# Tuning a minibinder against archaeal ribonuclease P protein component 1

Target, archaeal ribonuclease P protein component 1: MTGDNICSHELIGLGVRVIESTDAERIGLGGKVVDETRNLLVIEKDGKEKMVPKGECVFEFMIGDEKARVEGKKIVARPEQRVKRGK

Starting binder, 92 residues: QQQQQLRRSIPRLPERIRRAMRRDPRGMRLYEEYIAPNVSYESVRFLVYYYRYRLASGGGGSARARRIYDLLRRLLRNIVRLESRQQQQQQQ

The two are predicted to dock like this:
């Protein structure tokens, strides 16, 4: 699966970093996706979890050995609904 | 190996998943192939993807598939969180 298919992927467990955000304090925030809701990614690093609003951020996901830039607005939906749209 | 012990500390989810998958025509084979040997991130993630695809394909009778999907995602979240804690403990 490539970065273009990220909308249909299960994001839980992927490495992630915030590369753009409406809140500058989020830029550079990274770790592992431990949960996902319609509007949020929960990112964990060093035992601390932070809720990050998808719609306000651009993310860099690690998929296999590659990095994929994903605008968070494109993944505002529950994962099963994203598979429908990715077809 | 340590992931197997962390799996045992997750309360009752594997048993609930087994019961739900037994009732799904293809579920028991998938459970025996992917969950019963070991509860791993890769195996559970694959099953989350499989059941997500079944729900998106619009098949009828999907209340059972929805329940299996929801339980598998919960298990996946727990595995990822426990592996993170396990890593921290091993780096004392």
């Amino acid at each position: 699966m490539t970065g273009d298919n990220i909308c249909s992927h299960e994001l839980i467990g992927l490495g992630v970093r915030v590369i753009e955000s409406t809140d500058a304090e989020r830029i550079g925030l990274g770790g592992k996706v431990v949960d996902e809701t319609r509007n949020l990614l929960v990112i964990e690093k060093d035992g601390k979890e932070k809720m990050v609003p998808k719609g306000e951020c651009v993310f860099e996901f690690m998929i296999g050995d590659e990095k994929a830039r994903v605008e968070g607005k494109k993944i505002v939906a529950r994962p099963e609904q994203r598979v429908k749209r990715g077809k | 190996q340590q992931q197997q012990q962390l799996r045992r500390s997750i309360p009752r989810l594997p048993e609930r998943i087994r019961r739900a998958m037994r009732r799904d025509p293809r579920g028991m084979r998938l459970y025996e192939e992917y969950i019963a040997p070991n509860v791993s991130y890769e195996s559970v993630r694959f099953l989350v993807y499989y059941y997500r695809y079944r729900l998106a394909s619009g098949g009828g009778g999907s209340a059972r598939a929805r329940r299996i999907y929801d339980l598998l995602r919960r298990l996946l979240r727990n595995i990822v969180r426990l592996e993170s804690r396990q890593q921290q403990q091993q780096q004392q």

The site combines a target loop (S8 to I12), a helical patch (P79, E80, V83, K84) and strands carrying K32, D35, E44 and E49. Binder helix 3 faces the loop and patch, while helix 4 runs across to the strands.

All structures and binding outcomes here are computed, not measured. Each mutant is compared with the working design, the best binder so far. Substitutions are always in the binder, and target residues are marked as such.

## V48->F and R66->Q

Would V48->F with R66->Q be expected to raise or lower binding?

Result: Lower it, most likely. V48 in helix 3 rests against target E10, and R66 in helix 4 grazes target E80. The mutant cannot be placed reliably. Phenylalanine may crowd the loop, but the pair leaves the cause open.

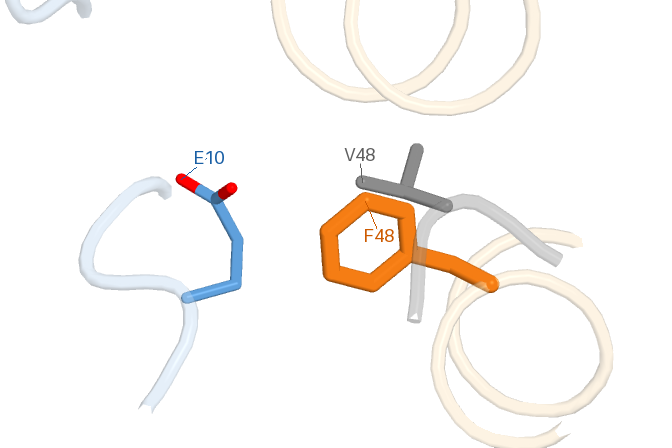
V48->F beside target E10, with the old side chain gray, the new one orange and target residues blue. In every panel, a dashed line is a polar contact in that particular model; the text follows the consensus of the predictions, so the two can differ.

## A56->F

Does A56->F leave the target bound more firmly in the prediction?

Result: No, less firmly. A56 in helix 3 touches target V83, and with phenylalanine no dependable binding arrangement emerges. A space that suits a methyl group probably cannot take a ring.

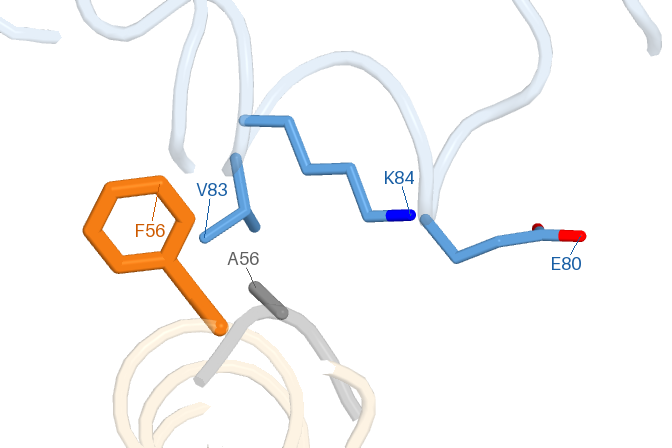
A56->F with target E80, V83 and K84.

## R52->Q

If you tried R52->Q, what would you anticipate for binding?

Result: Essentially no predicted change. R52 in helix 3 forms a salt bridge with target E10, hydrogen-bonds to the target H9 backbone and lies against target P79, E80 and V83. Glutamine keeps only the E10 and V83 contacts, trading the bridge for a hydrogen bond. Removing a positive charge near target R82 may offset the losses.

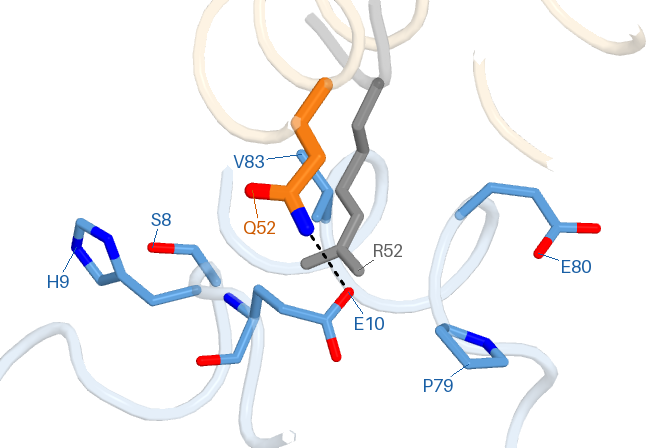
R52->Q among target H9, E10, P79, E80 and V83.

## R73->Q, R81->Y and Q88->E

Briefly: R73->Q, R81->Y, Q88->E and predicted binding?

Result: They impair it. In helix 4, R73 pairs with target E10, R81 pairs with target E49, and Q88 hydrogen-bonds to the target D46 backbone. The mutant's position is uncertain. Removing positive charges and adding a negative one plausibly suits this acidic surface poorly.

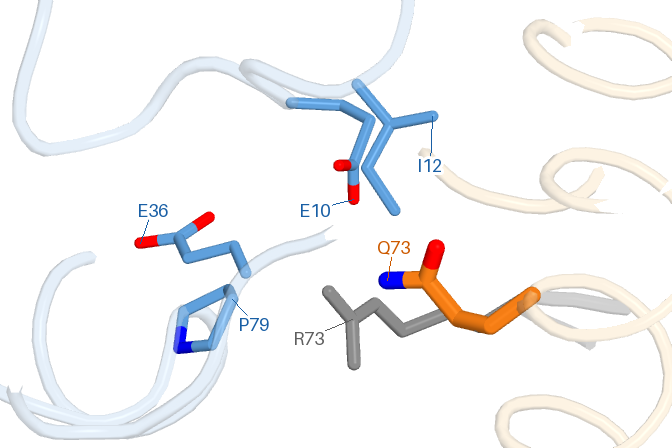
R73->Q, overlaid on the earlier complex, with target E10, I12, E36 and P79.

## V48->L and Y53->F

Should V48->L with Y53->F raise or lower binding?

Result: Neither, most likely. Leucine meets target E10 as valine does, and neither ring at position 53 in helix 3 holds a lasting contact. Binder R73 adds a salt bridge with target D35, without evident benefit. Position 48 seems to tolerate modest aliphatic growth.

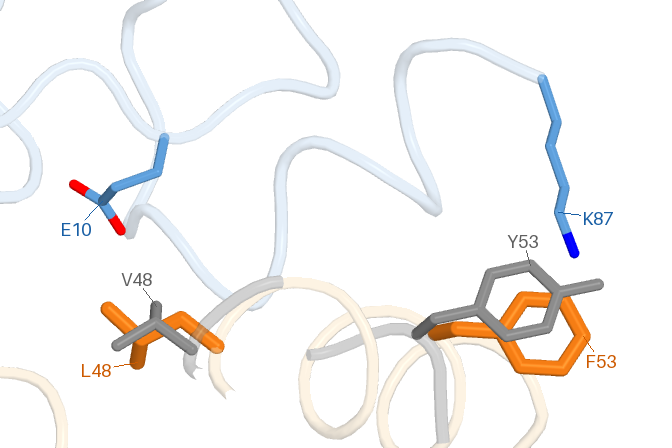
V48->L and Y53->F with target E10 and K87.

## L76->Y

Is the target predicted to be held more firmly with L76->Y?

Result: No, less firmly. L76 in helix 4 nestles against target E10 and I12, whereas the tyrosine mutant has no trustworthy placement. A rigid ring with a polar tip may fit this spot poorly.

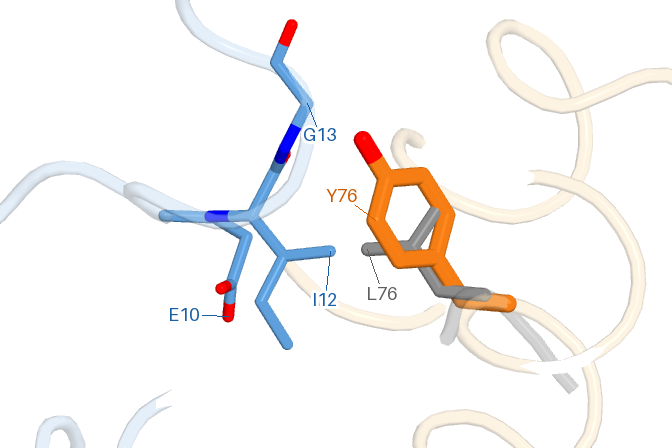
L76->Y, overlaid on the earlier complex, with target E10, I12 and G13.

## R45->Y and R77->F

What would you anticipate from R45->Y with R77->F?

Result: A predicted decline. R45 in helix 3 hydrogen-bonds to target H9 and the target E10 backbone, while R77 in helix 4 forms a salt bridge with target D35. The mutant settles nowhere convincingly. Lost polar contacts or added bulk at either position could be responsible.

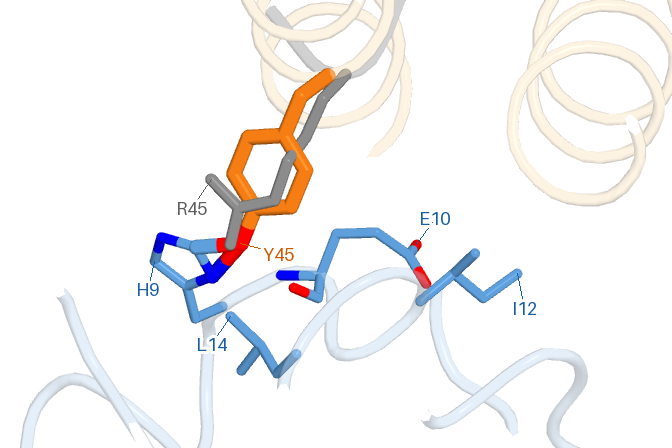
R45->Y with target H9, E10, I12 and L14.

## Y49->E

In short: Y49->E and expected binding?

Result: It improves it. Y49 in helix 3 only brushes target M1 and S8. Glutamate lies against target H9 and hydrogen-bonds to both H9 and the target E10 backbone. Binder R52 also gains hydrogen bonds to the backbone of target S8 and P79. A well-placed hydrogen-bond acceptor apparently helps, even on an acidic target. Y49->E enters the working design.

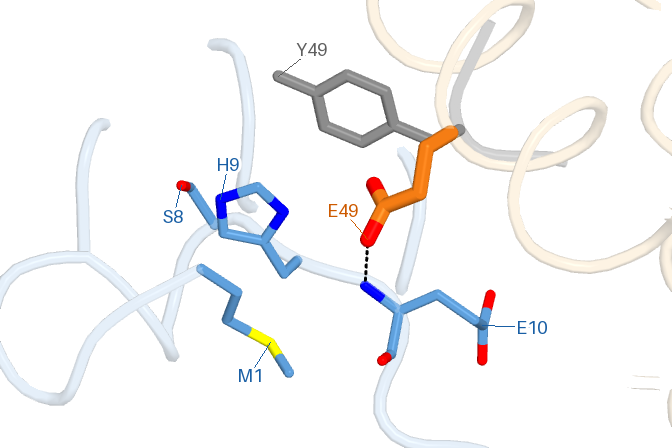
Y49->E with target M1, S8, H9 and E10.

## E49->N, L76->P and R81->K

Would E49->N, L76->P and R81->K be expected to raise or lower binding?

Result: Lower it sharply, most likely. The substitutions alter contacts with target H9, I12 and E49, respectively, and no credible complex emerges. Proline may kink helix 4, and the shorter asparagine and lysine may fall short of their partners. These effects cannot be separated.

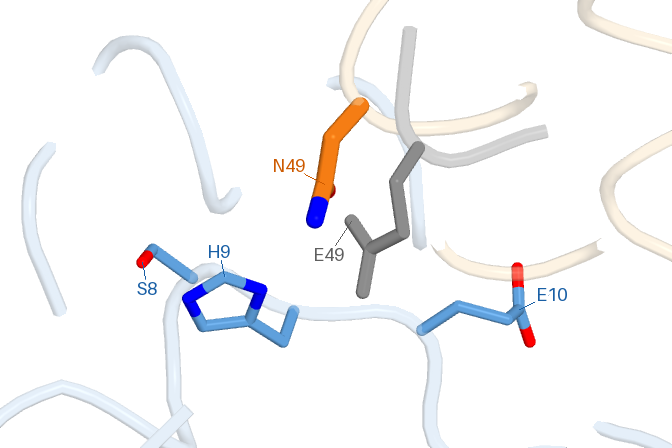
E49->N, overlaid on the earlier complex, with target S8, H9 and E10.

## Q3->I and R52->T

Do Q3->I and R52->T give a firmer predicted hold?

Result: Yes, firmer. Position 3 in helix 1 has no lasting target contact either way. Threonine gives up arginine's hydrogen bonds and salt bridge, touching just target E80 and V83, while binder Y69 gains a hydrogen bond to target E80. Relief from target R82's charge may contribute, but glutamine offers that too without a gain, so the contacts leave this partly unexplained. Both substitutions carry forward.

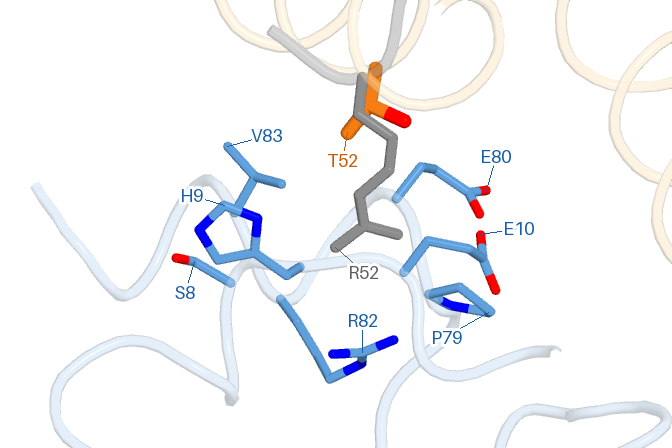
R52->T with target H9, E10, E80, R82 and V83.

## E49->I and R66->Q

If you tried E49->I with R66->Q, what would you expect?

Result: A decline in predicted binding. Isoleucine cannot make glutamate's hydrogen bonds to the target loop and only skims target E10. R66 now forms a salt bridge with target E80 in the working design, and glutamine loses it. Either loss could matter.

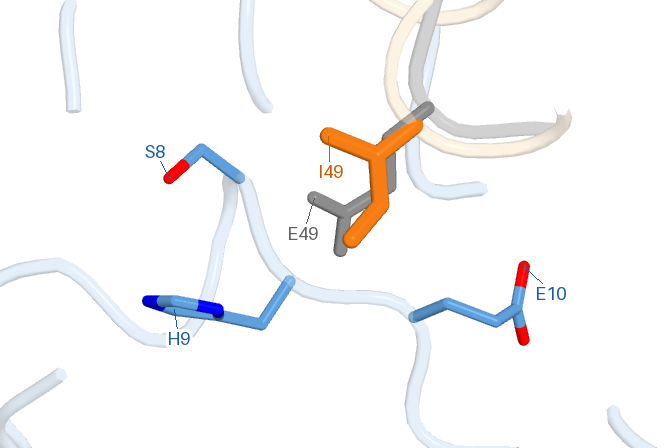
E49->I with target S8, H9 and E10.

## R66->Q

Briefly: R66->Q alone and predicted binding?

Result: No real effect. The bridge to target E80 goes, but so does a like-charge approach to target R78, and binder Q88 gains hydrogen bonds to the backbone of target D46 and G47. This points to E49->I as the source of the previous decline.

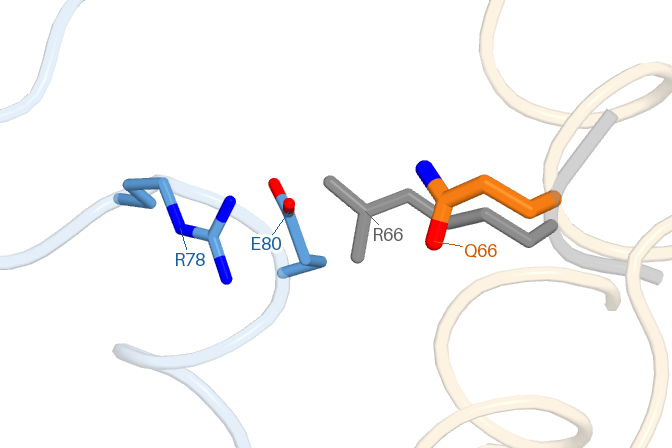
R66->Q with target R78 and E80.

## L55->N, S57->P and Y69->D

Should L55->N, S57->P and Y69->D raise or lower binding?

Result: Lower it greatly, most likely. L55 and S57 in helix 3 hardly reach the target, while Y69 in helix 4 leans on and hydrogen-bonds to target E80. The mutant cannot be positioned with confidence. Aspartate could repel that glutamate, and proline could distort helix 3.

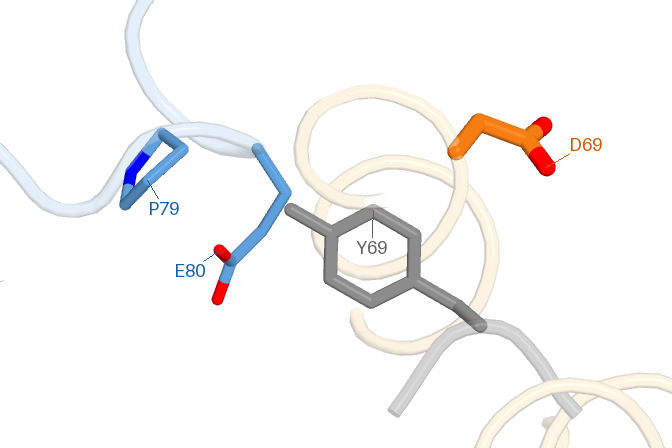
Y69->D, overlaid on the earlier complex, with target P79 and E80.

## R45->H, T52->M and R74->Q

Is the target modelled as more firmly bound with R45->H, T52->M and R74->Q?

Result: Yes, more firmly. Histidine loses arginine's contact with target M1 but keeps the hydrogen bond to the target E10 backbone. Methionine extends threonine's contacts to target E10 and P79, and binder Y53 gains a hydrogen bond to the target S8 backbone. Position 74 in helix 4 makes no lasting contact. Methionine's uncharged reach is a plausible contributor, though untested alone. All three are kept.

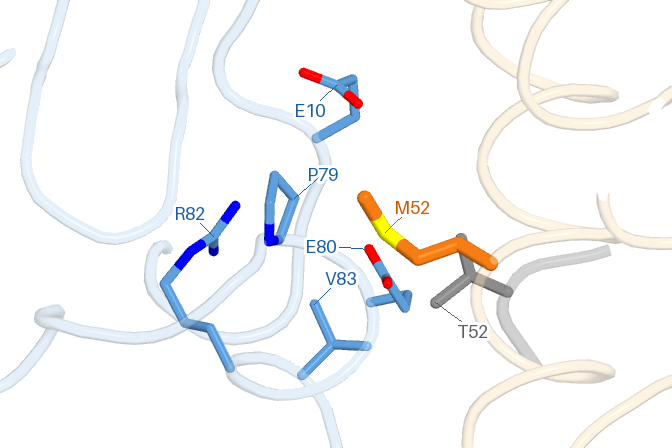
T52->M among target E10, P79, E80, R82 and V83.

## A56->V and L76->F

What outcome would you anticipate from A56->V with L76->F?

Result: A large predicted decline. Valine touches target V83 as well as alanine's current partner, target K84, and phenylalanine still meets target E10 and I12. Yet binder Y41 loses its contacts with target I12 and G13, and binder H45 loses its hydrogen bond to the loop. The added bulk may lever the binder away.

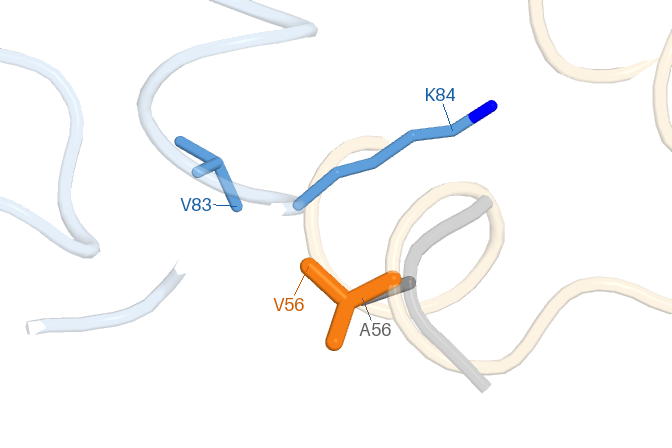
A56->V with target V83 and K84, the earlier binder overlaid on the new complex.

## H45->R, E49->I and M52->R

In short: H45->R, E49->I, M52->R and expected binding?

Result: They impair it severely. R45 keeps histidine's contacts, but I49 forfeits the hydrogen bonds to target H9 and E10. R52 restores a salt bridge with target E10 while bringing positive charge back near target R82, and binder Y53 loses its bond to target S8. Weaker anchoring on the loop may explain much of the drop.

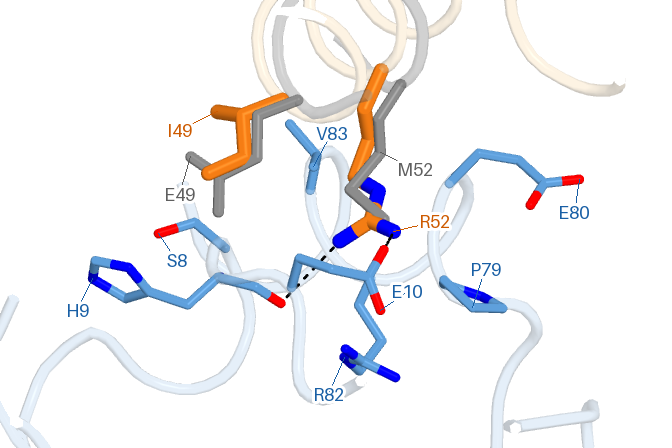
M52->R and E49->I with target H9, E10, P79, R82 and V83.

## R66->K

Would R66->K be expected to raise or lower binding?

Result: Neither; it would likely leave binding unchanged. Lysine scarcely reaches target E80, losing arginine's salt bridge along with its closeness to target R78. Binder M52 and Y53 also shed some contact with the helical patch. As with glutamine, the bridge appears dispensable.

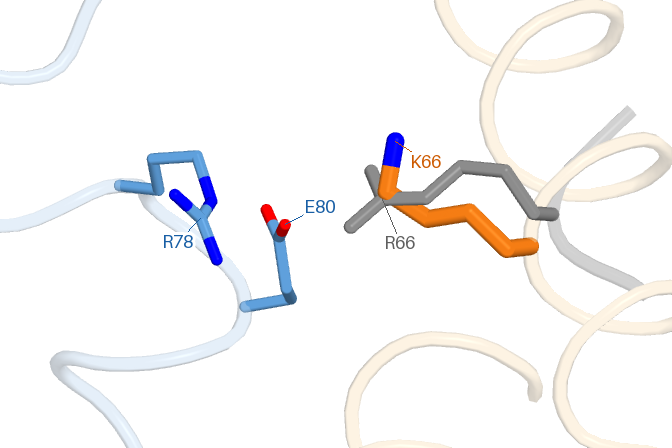
R66->K with target R78 and E80.

## Y53->H and Q88->R

Do Y53->H and Q88->R leave the target bound more firmly in the prediction?

Result: Yes, more firmly. Histidine preserves tyrosine's contact with target V83 and its hydrogen bond to the target S8 backbone. Arginine keeps glutamine's contact with target D46, reaches target G47 and forms a salt bridge with target E44. Positive charge plausibly suits this acidic corner, though neither substitution is tested alone. Both join the working design.

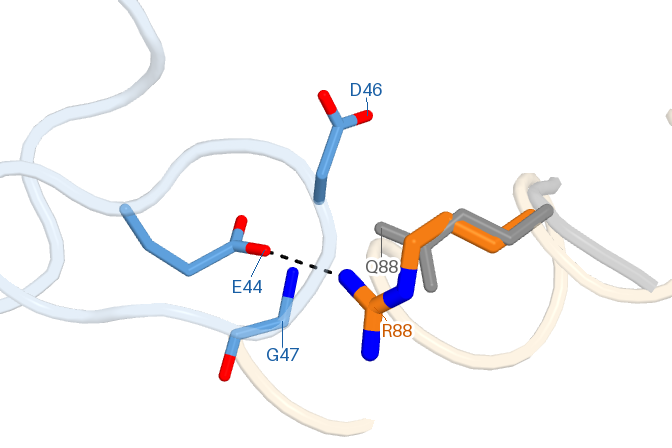
Q88->R with target E44, D46 and G47.

## P14->A and S84->L

If you tried P14->A with S84->L, what would you anticipate?

Result: A predicted improvement. Position 14 in helix 1 makes no lasting target contact, though alanine may steady that helix. In helix 4, leucine trades serine's hydrogen bond to target E44 for contact with target K32 and E44, probably along their hydrocarbon stems. Binder R85 gains salt bridges with target E44 and E49, while binder V80 leaves target K32 and binder L55 leaves target E80. Credit cannot be divided, and both substitutions are kept.

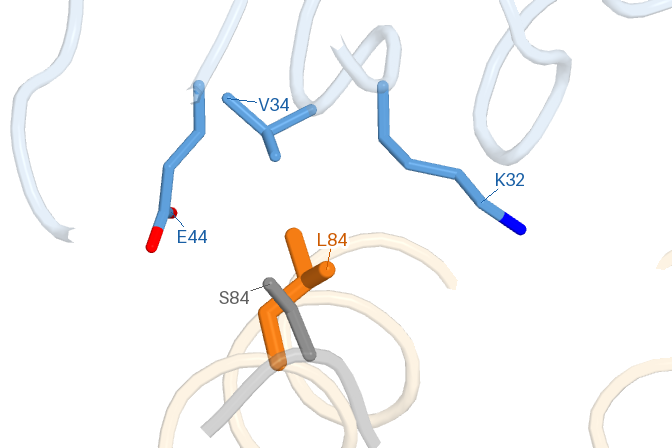
S84->L with target K32, V34 and E44.

## What the predictions favor

The best design carries Q3->I, P14->A, R45->H, Y49->E, R52->M, Y53->H, R74->Q, S84->L and Q88->R. It is predicted to bind far better than the starting binder, through a confidently modelled interface.

Its sequence: QQIQQLRRSIPRLAERIRRAMRRDPRGMRLYEEYIAPNVSYESVHFLVEYYMHRLASGGGGSARARRIYDLLRQLLRNIVRLELRQQRQQQQ

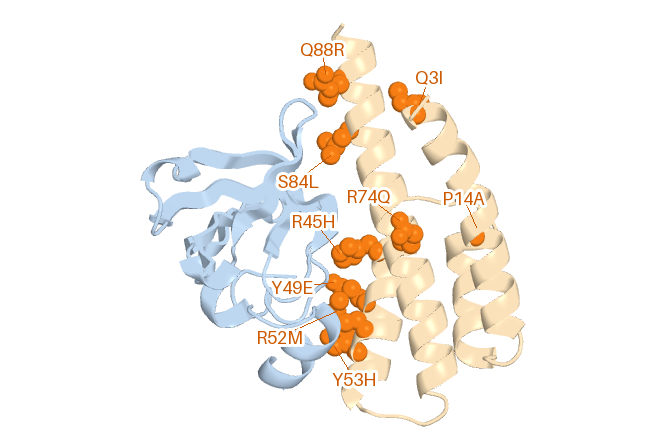
The whole final complex, with the target pale blue, the binder pale orange and side chains that differ from the start as orange spheres.

Along the target's S8 to I12 loop, the predictions favor hydrogen-bonding side chains: binder Y41, H45, H53 and, best supported, E49. Against the target's helical patch, they favor an uncharged methionine at binder position 52, a small alanine at 56 and tyrosine at 69. Binder position 66 is forgiving.

Helix 4 suits a mix of charge and hydrocarbon. Binder R73, R77, R81 and R85 pair with target E10, D35, E49 and E44, and R88 lies beside target D46. Between them, aliphatic L76, V80 and L84 cover target I12, G13 and K32.

The predictions argue against extra bulk at binder positions 56 and 76, and against isoleucine at 49. From combined substitutions, they also caution against a ring at 48, proline within the contacting helices, an acid facing target E80, and stripping away the arginines that meet the target's acidic strands.